Side-chain replacements in a minibinder against eukaryotic translation initiation factor 6

The target was eukaryotic translation initiation factor 6: MAVRAQFENSNELGVFSRLTNSYCLVAIGGSENFYSVFESELGDVIPVVHASIAGTRIVGRLSAGNRKGLLVPSTTTDQELQHLRNSLPDSVKIQRIEERLSALGNVIACNDYVALVHPDIDRETQEIIRDVLEVEVFTQTIAGNVLVGSYCAISNQGGLVHPRTTVQDQDELSSLLQIPLVVRFV

The binder began as this parent sequence: RKVFDVESFEELQEVLEEIAKENKESNFIVVVKIKFGDGSETIVLLAFDDDDDDGDDEAEITDAMFLDR

Co-folded model of the target and the binder:
Amino acid sequence: MAVRAQFENSNELGVFSRLTNSYCLVAIGGSENFYSVFESELGDVIPVVHASIAGTRIVGRLSAGNRKGLLVPSTTTDQELQHLRNSLPDSVKIQRIEERLSALGNVIACNDYVALVHPDIDRETQEIIRDVLEVEVFTQTIAGNVLVGSYCAISNQGGLVHPRTTVQDQDELSSLLQIPLVVRFV
Amino acid sequence: RKVFDVESFEELQEVLEEIAKENKESNFIVVVKIKFGDGSETIVLLAFDDDDDDGDDEAEITDAMFLDR
């Protein structure tokens, strides 16, 4: 089933939200049209939580997560963290991390089994990703770009990668991730 | 509104190409459900953005999010 909805700016989807297999974050202060897409499609399946991170609405760019966990930057306030803890399922681990590459959504692409990460992510951060998200962690580039979270999107069953990804690189990534990849993501 | 039922990510790519060609000059969200042969499904939320370049523009996918059930 496909539903078409017009946002004020469609690139707001990944900036102002984070969808996982057990929860969805949506930024505070959004329009009714923005929220209606998430509530109508997801509200009966997973909790849709209104949040801010580090005093901002860009929760999709500042967070990374999957069904097991949620990672947020160290600038996330105690009040924001408490709200997330109160609103997310008890099974979801929430961890503030000390990582200088603080736009976590740009530097981590993950599903419930694997995370691709920026090559310069600290080794300690990679260990936290592995433990909190319960995934295998691989440093990777997509089409030569280190911002893997911006150049691909992956699920447990498949993913999308940037169209400049070569067929060879797509095949290698698909084998690494054990999922099919489609080239349509700009 | 068109309803898109697909059974694989490869079939998803074909549907997305059609949507991009038919909707060249608007920003919009599409929801697609992929129903796999083993009974599992993935809900896909996709952000399409218009291409401001001249000529035979297609809408571009600028974001994708998934829910696996």

All structures and effects on binding were computed predictions, not measurements.

The variant F36N/L67P was predicted to weaken binding. Binder position 36 still touched target Q157, but proline gave up the contacts that L67, in the binder's fourth strand, had made with target L19, N21, V45 and I46, and the binder shifted. Proline suits strands poorly and was the likelier culprit, although neither replacement was tried alone.

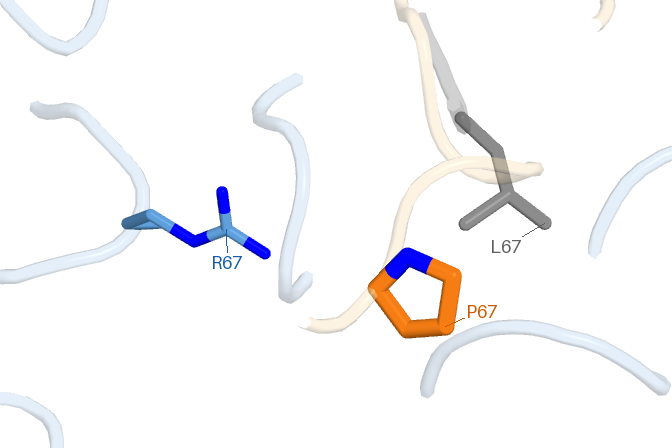
L67P is shown near target R67, with the old binder laid onto the new pose, the old side chain gray, the new one orange and the target blue. The close-ups each come from a single predicted structure, whose polar contacts are dashed; a bond that most other predictions lack is treated as absent in the text.

F66R made the binder far less likely to bind, by the model. In the fourth strand, F66 had rested against target A153, I154 and S155, whereas the variant could not be placed reliably. A charged side chain probably suited this uncharged patch much less than an aromatic ring did.

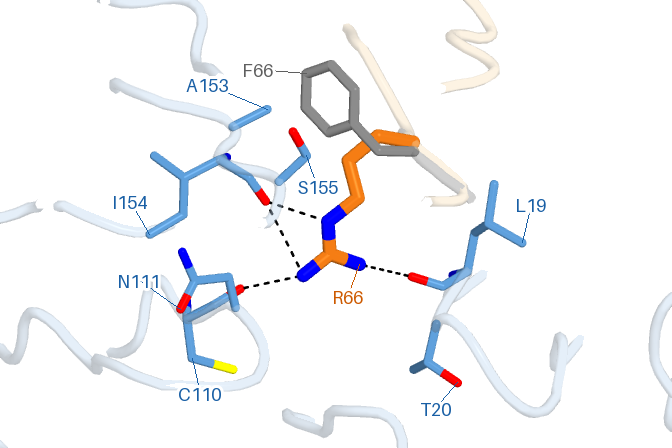
F66R is shown with target residues including L19, A153, I154 and S155.

Predicted binding improved with D49E/D68E, which became the parent sequence. Binder position 49, in the third strand, lost only a marginal contact with target S10. In the fourth strand, E68 kept the hydrogen bonds to target N21, S155 and N156, added one to the backbone of Q157, and no longer lay close to the negative charge of target D112. Glutamate's extra carbon plausibly gave better reach and less repulsion, though the gain belonged to the pair.

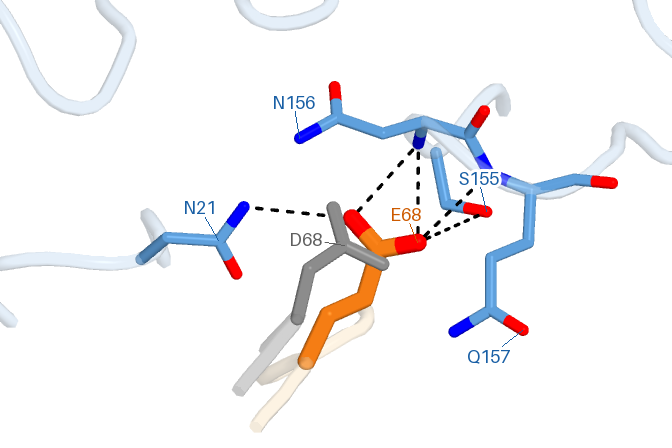
D68E is shown with target N21, S155, N156 and Q157.

S40V/A59L was predicted to be very harmful. Binder S40, in the third strand, had formed a hydrogen bond with target Q157, while valine, lacking a hydroxyl, merely leaned against it. Binder position 59, in the fourth strand, went from grazing target F185 to grazing V186. The lost hydrogen bond was a possible cause, but this variant could not separate the two replacements.

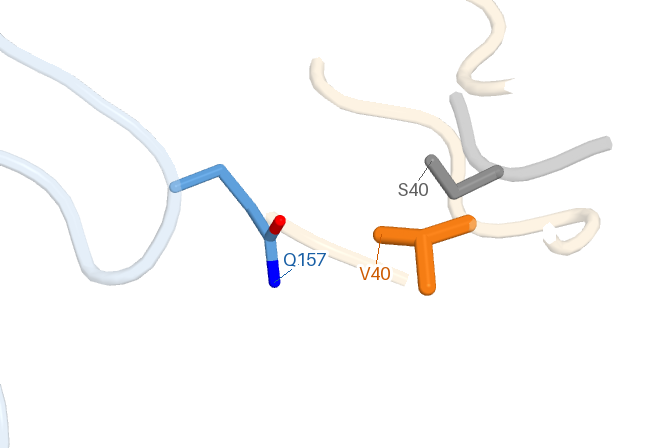
S40V is shown beside target Q157.

With F66V/E68T, predicted binding was greatly reduced. Binder V66 still met target I154 and S155 but no longer reached A153 or L160. Binder T68 kept its backbone hydrogen bond to target N21 and touched Q157, but lost the rest of glutamate's hydrogen bonds. Both new side chains were shorter, so lost nonpolar contact, lost polar contact or both could have been responsible.

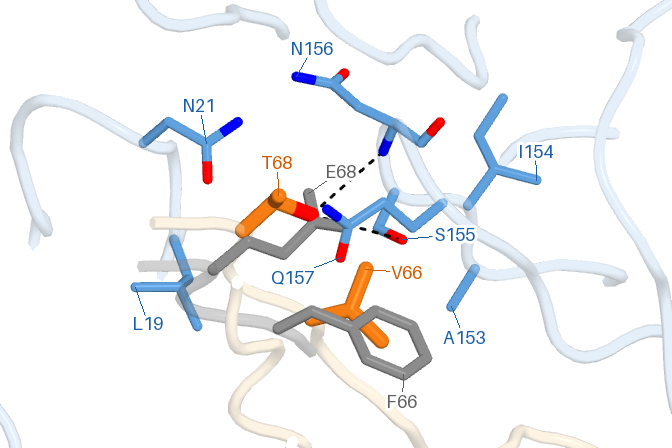
F66V and E68T are shown with target L19, N21 and A153 through Q157.

The loop replacement N27T was predicted to weaken binding. The backbone of binder N27 had made a hydrogen bond with target Q6, whereas threonine lay against target N11 instead. The salt bridge from binder R1 to target E41 also disappeared. Threonine branches close to the backbone and may have favored a different loop shape.

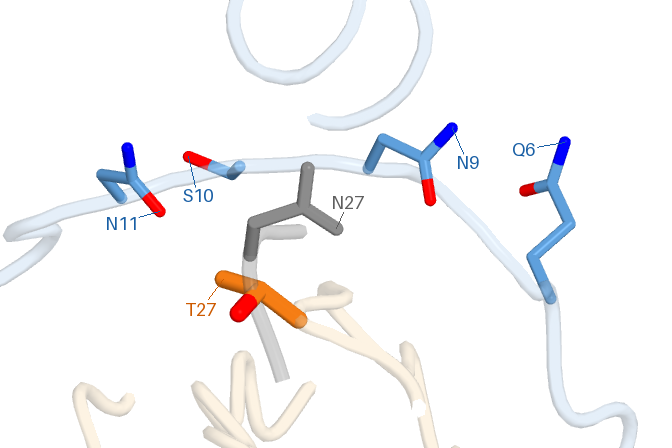
N27T is shown with target Q6, N9, S10 and N11.

R1S left predicted binding essentially unchanged and was not carried forward. At the binder's amino terminus, serine gave up arginine's salt bridge with target E41 and only brushed V3 and E41. Charge pairs at a chain end often contribute little, because the end is mobile and water competes for both partners, and that may have applied here.

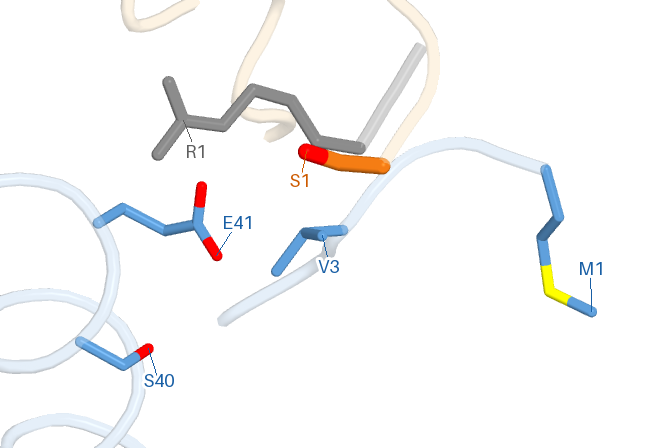
R1S is shown with target M1, V3, S40 and E41.

A59L on its own was predicted to be harmful. Binder A59 had only skimmed target F185, and leucine found no lasting partner, so the local contacts did not explain the loss. Because S40V/A59L had fared worse still against the same parent sequence, S40V had probably added damage of its own.

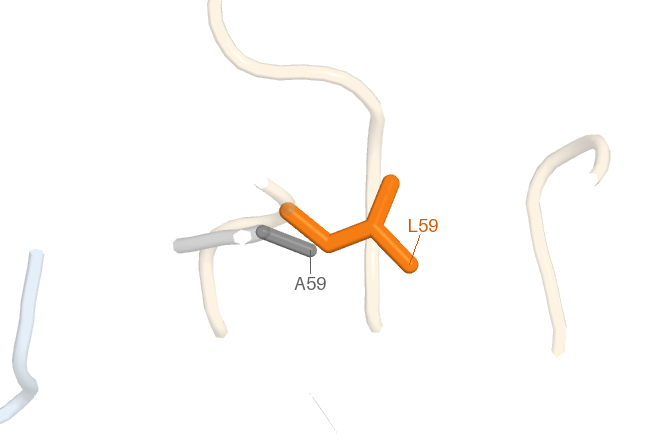
A59L is shown with no target residue close enough to draw.

F36L sharply reduced predicted binding. Both side chains, on the binder's second strand, touched target Q157, while elsewhere binder K2 lost contact with target A2 and binder F9 with target L160. These modest changes did not account for so large an effect. The ring may have supported the binder's own fold in a way leucine could not.

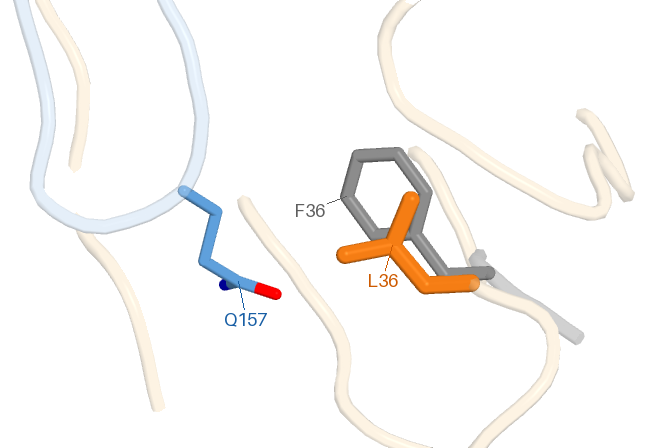
F36L is shown beside target Q157.

By the model, F9K/I29M was much less likely to bind. In the binder's helix, F9 had covered target Q157, G158, G159, L160, P180 and V182. Lysine kept only V182 and added a hydrogen bond to the backbone of target L181. In the second strand, binder M29 touched target L13 and V37 but lacked the backbone hydrogen bond that I29 had shared with target A5. Either the missing ring or the weakened strand pairing could have been costly.

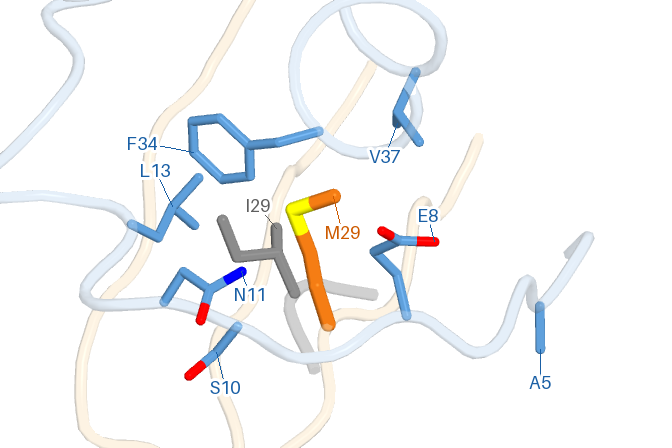
I29M is shown with target residues including A5, N11, L13 and V37.

Predicted binding was reduced by A47S. In the binder's third strand, alanine had sat against target N11, whereas serine made only glancing contact with S10, N11 and L13. A new hydrogen bond from binder E49 to target N11 did not compensate. The hydroxyl may have been unfavorable because it entered the interface without a steady partner on the target.

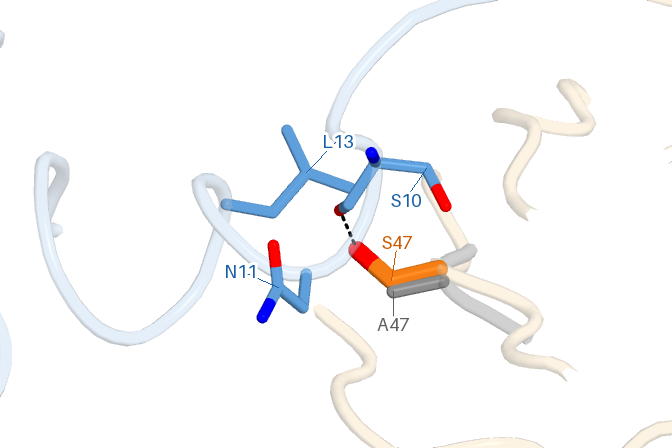
A47S is shown with target S10, N11 and L13.

F9R/L16I was predicted to weaken binding severely. Binder R9 held none of the ring's contacts around target G158 and V182, and binder I16 lost leucine's contact with target L160. The pose changed, bringing binder I19 and N23 against target F7. The helix appeared to have lost a nonpolar anchor, although the share of each replacement was unknown.

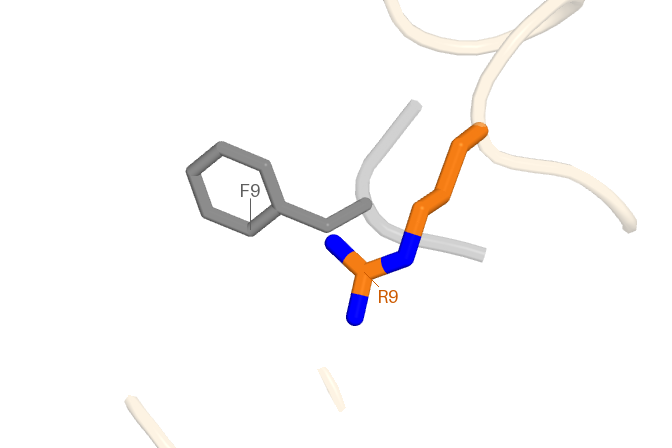
F9R is shown with the old binder laid onto the new pose and no target residue near enough to draw.

The variant F9Q/E58N was predicted to be harmful. Binder Q9 had no stable contact with the target, and the loop replacement E58N removed a salt bridge to target R184. The binder again moved. Lysine, arginine and glutamine at position 9 had each accompanied a loss, which suggested a need for a broad nonpolar side chain, though each had come with a second replacement.

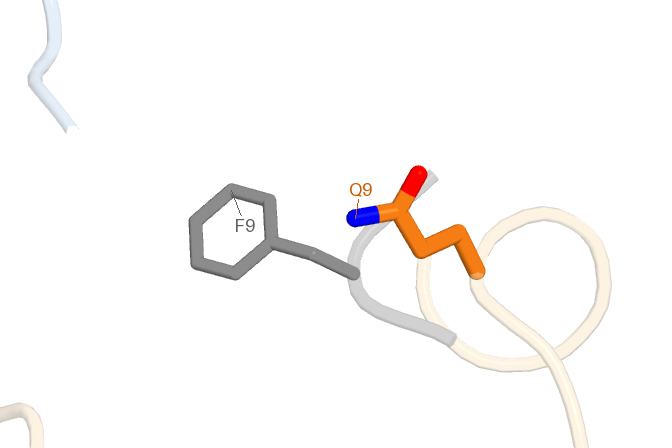
F9Q is shown with the old binder overlaid on the new pose and no target residue within drawing range.

E10T/F28Y was predicted to be harmless but brought no clear gain, so the parent sequence was retained. In the helix, binder T10 touched target P180 as glutamate had. In the loop, binder Y28 kept the contacts with target R4 and Q6 and added A5. Tyrosine preserved the aromatic ring, which probably explained the tolerance there.

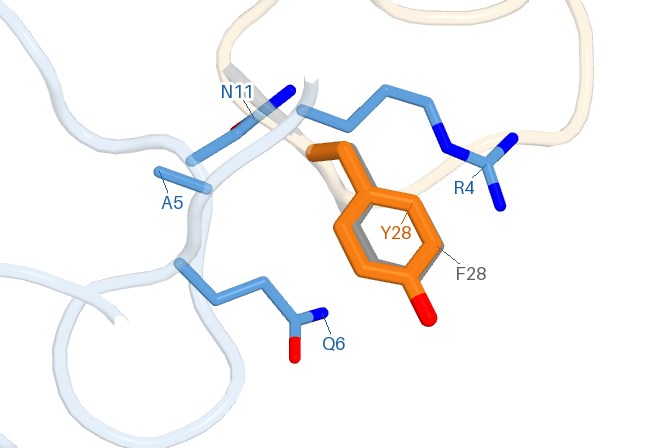
F28Y is shown with target R4, A5, Q6 and N11.

M65V greatly reduced predicted binding. From the binder's fourth strand, methionine had stretched across target L13, S17, R18 and L19. Valine reached only the leucines, the pose shifted, and binder F9 lost target G159, L160 and P180. Nonpolar character alone was apparently insufficient without methionine's length and flexibility.

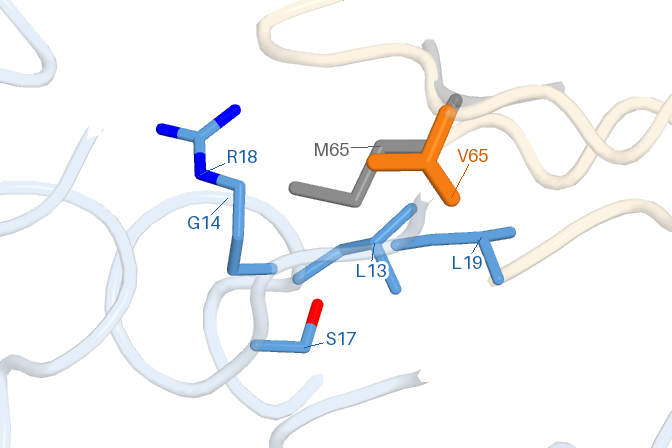
M65V is shown with target L13, G14, S17, R18 and L19.

Q13A was predicted to strengthen binding and was taken into the parent sequence. In the binder's helix, alanine touched target V182 just as glutamine had. Elsewhere, binder K33 gained a salt bridge with target E41, binder R1 met target V3 and binder F28 met target A5, while binder F9 and E10 lost target P180. The smaller side chain may have let the binder settle differently, but the local contact did not explain the gain.

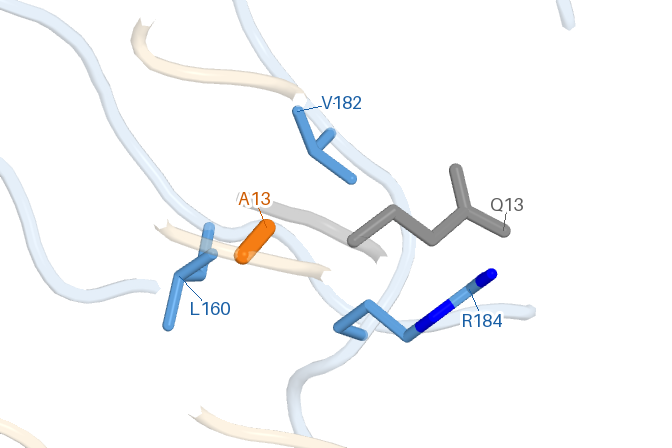
Q13A is shown with target L160, V182 and R184.

Against this new parent sequence, I61L/E68D was less likely to bind, by the model. In the fourth strand, binder L61 kept the backbone hydrogen bond with target V186 and added contact with F185. Binder D68 lost the hydrogen bonds to the side chain of target N156 and the backbone of Q157, and the pose changed. This agreed with glutamate's longer reach being useful, although I61L could also have contributed.

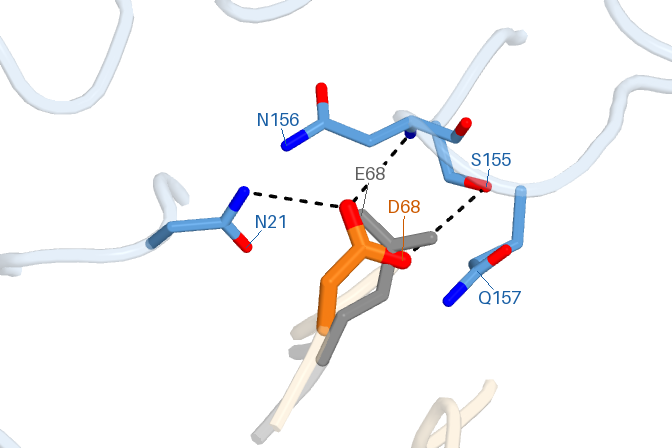
E68D is shown with target N21, S155, N156 and Q157.

The best design overall carried Q13A/D49E/D68E, had a confidently modelled interface and was predicted to bind better than the starting design: RKVFDVESFEELAEVLEEIAKENKESNFIVVVKIKFGDGSETIVLLAFEDDDDDGDDEAEITDAMFLER

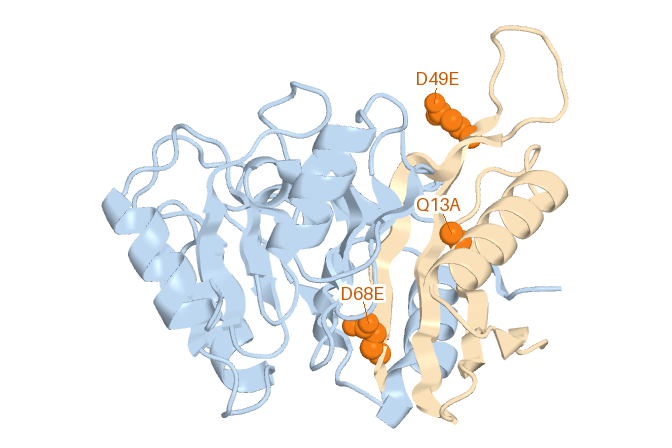
The whole final complex is shown with the target pale blue, the binder pale orange and the side chains changed by Q13A/D49E/D68E as orange spheres.

The predictions favored a binder whose fourth strand offered large nonpolar side chains followed by a long acidic one. Binder M65 spanned target L13 and S17 through L19, binder F66 covered target A153 through S155, and binder L67 met target L19, V45 and I46. Binder E68 then reached the hydrogen-bonding groups of target N21 and S155 through Q157. In the binder's helix, the favored combination was an aromatic F9 over target Q157 through L160 and V182, with a small alanine at position 13. Phenylalanine was also preferred at binder position 36, beside target Q157, while binder I29, V31 and I61 paired their backbones with target A5, V3 and V186, respectively.

Single replacements in the binder argued against arginine at 66, valine at 65, leucine at 36 or 59, threonine at 27 and serine at 47. Paired replacements argued, less directly, against polar or charged residues at 9, proline at 67, valine at 40 and shorter side chains at 68. Binder positions 1, 10 and 28 tolerated the replacements tried, with little change in predicted binding.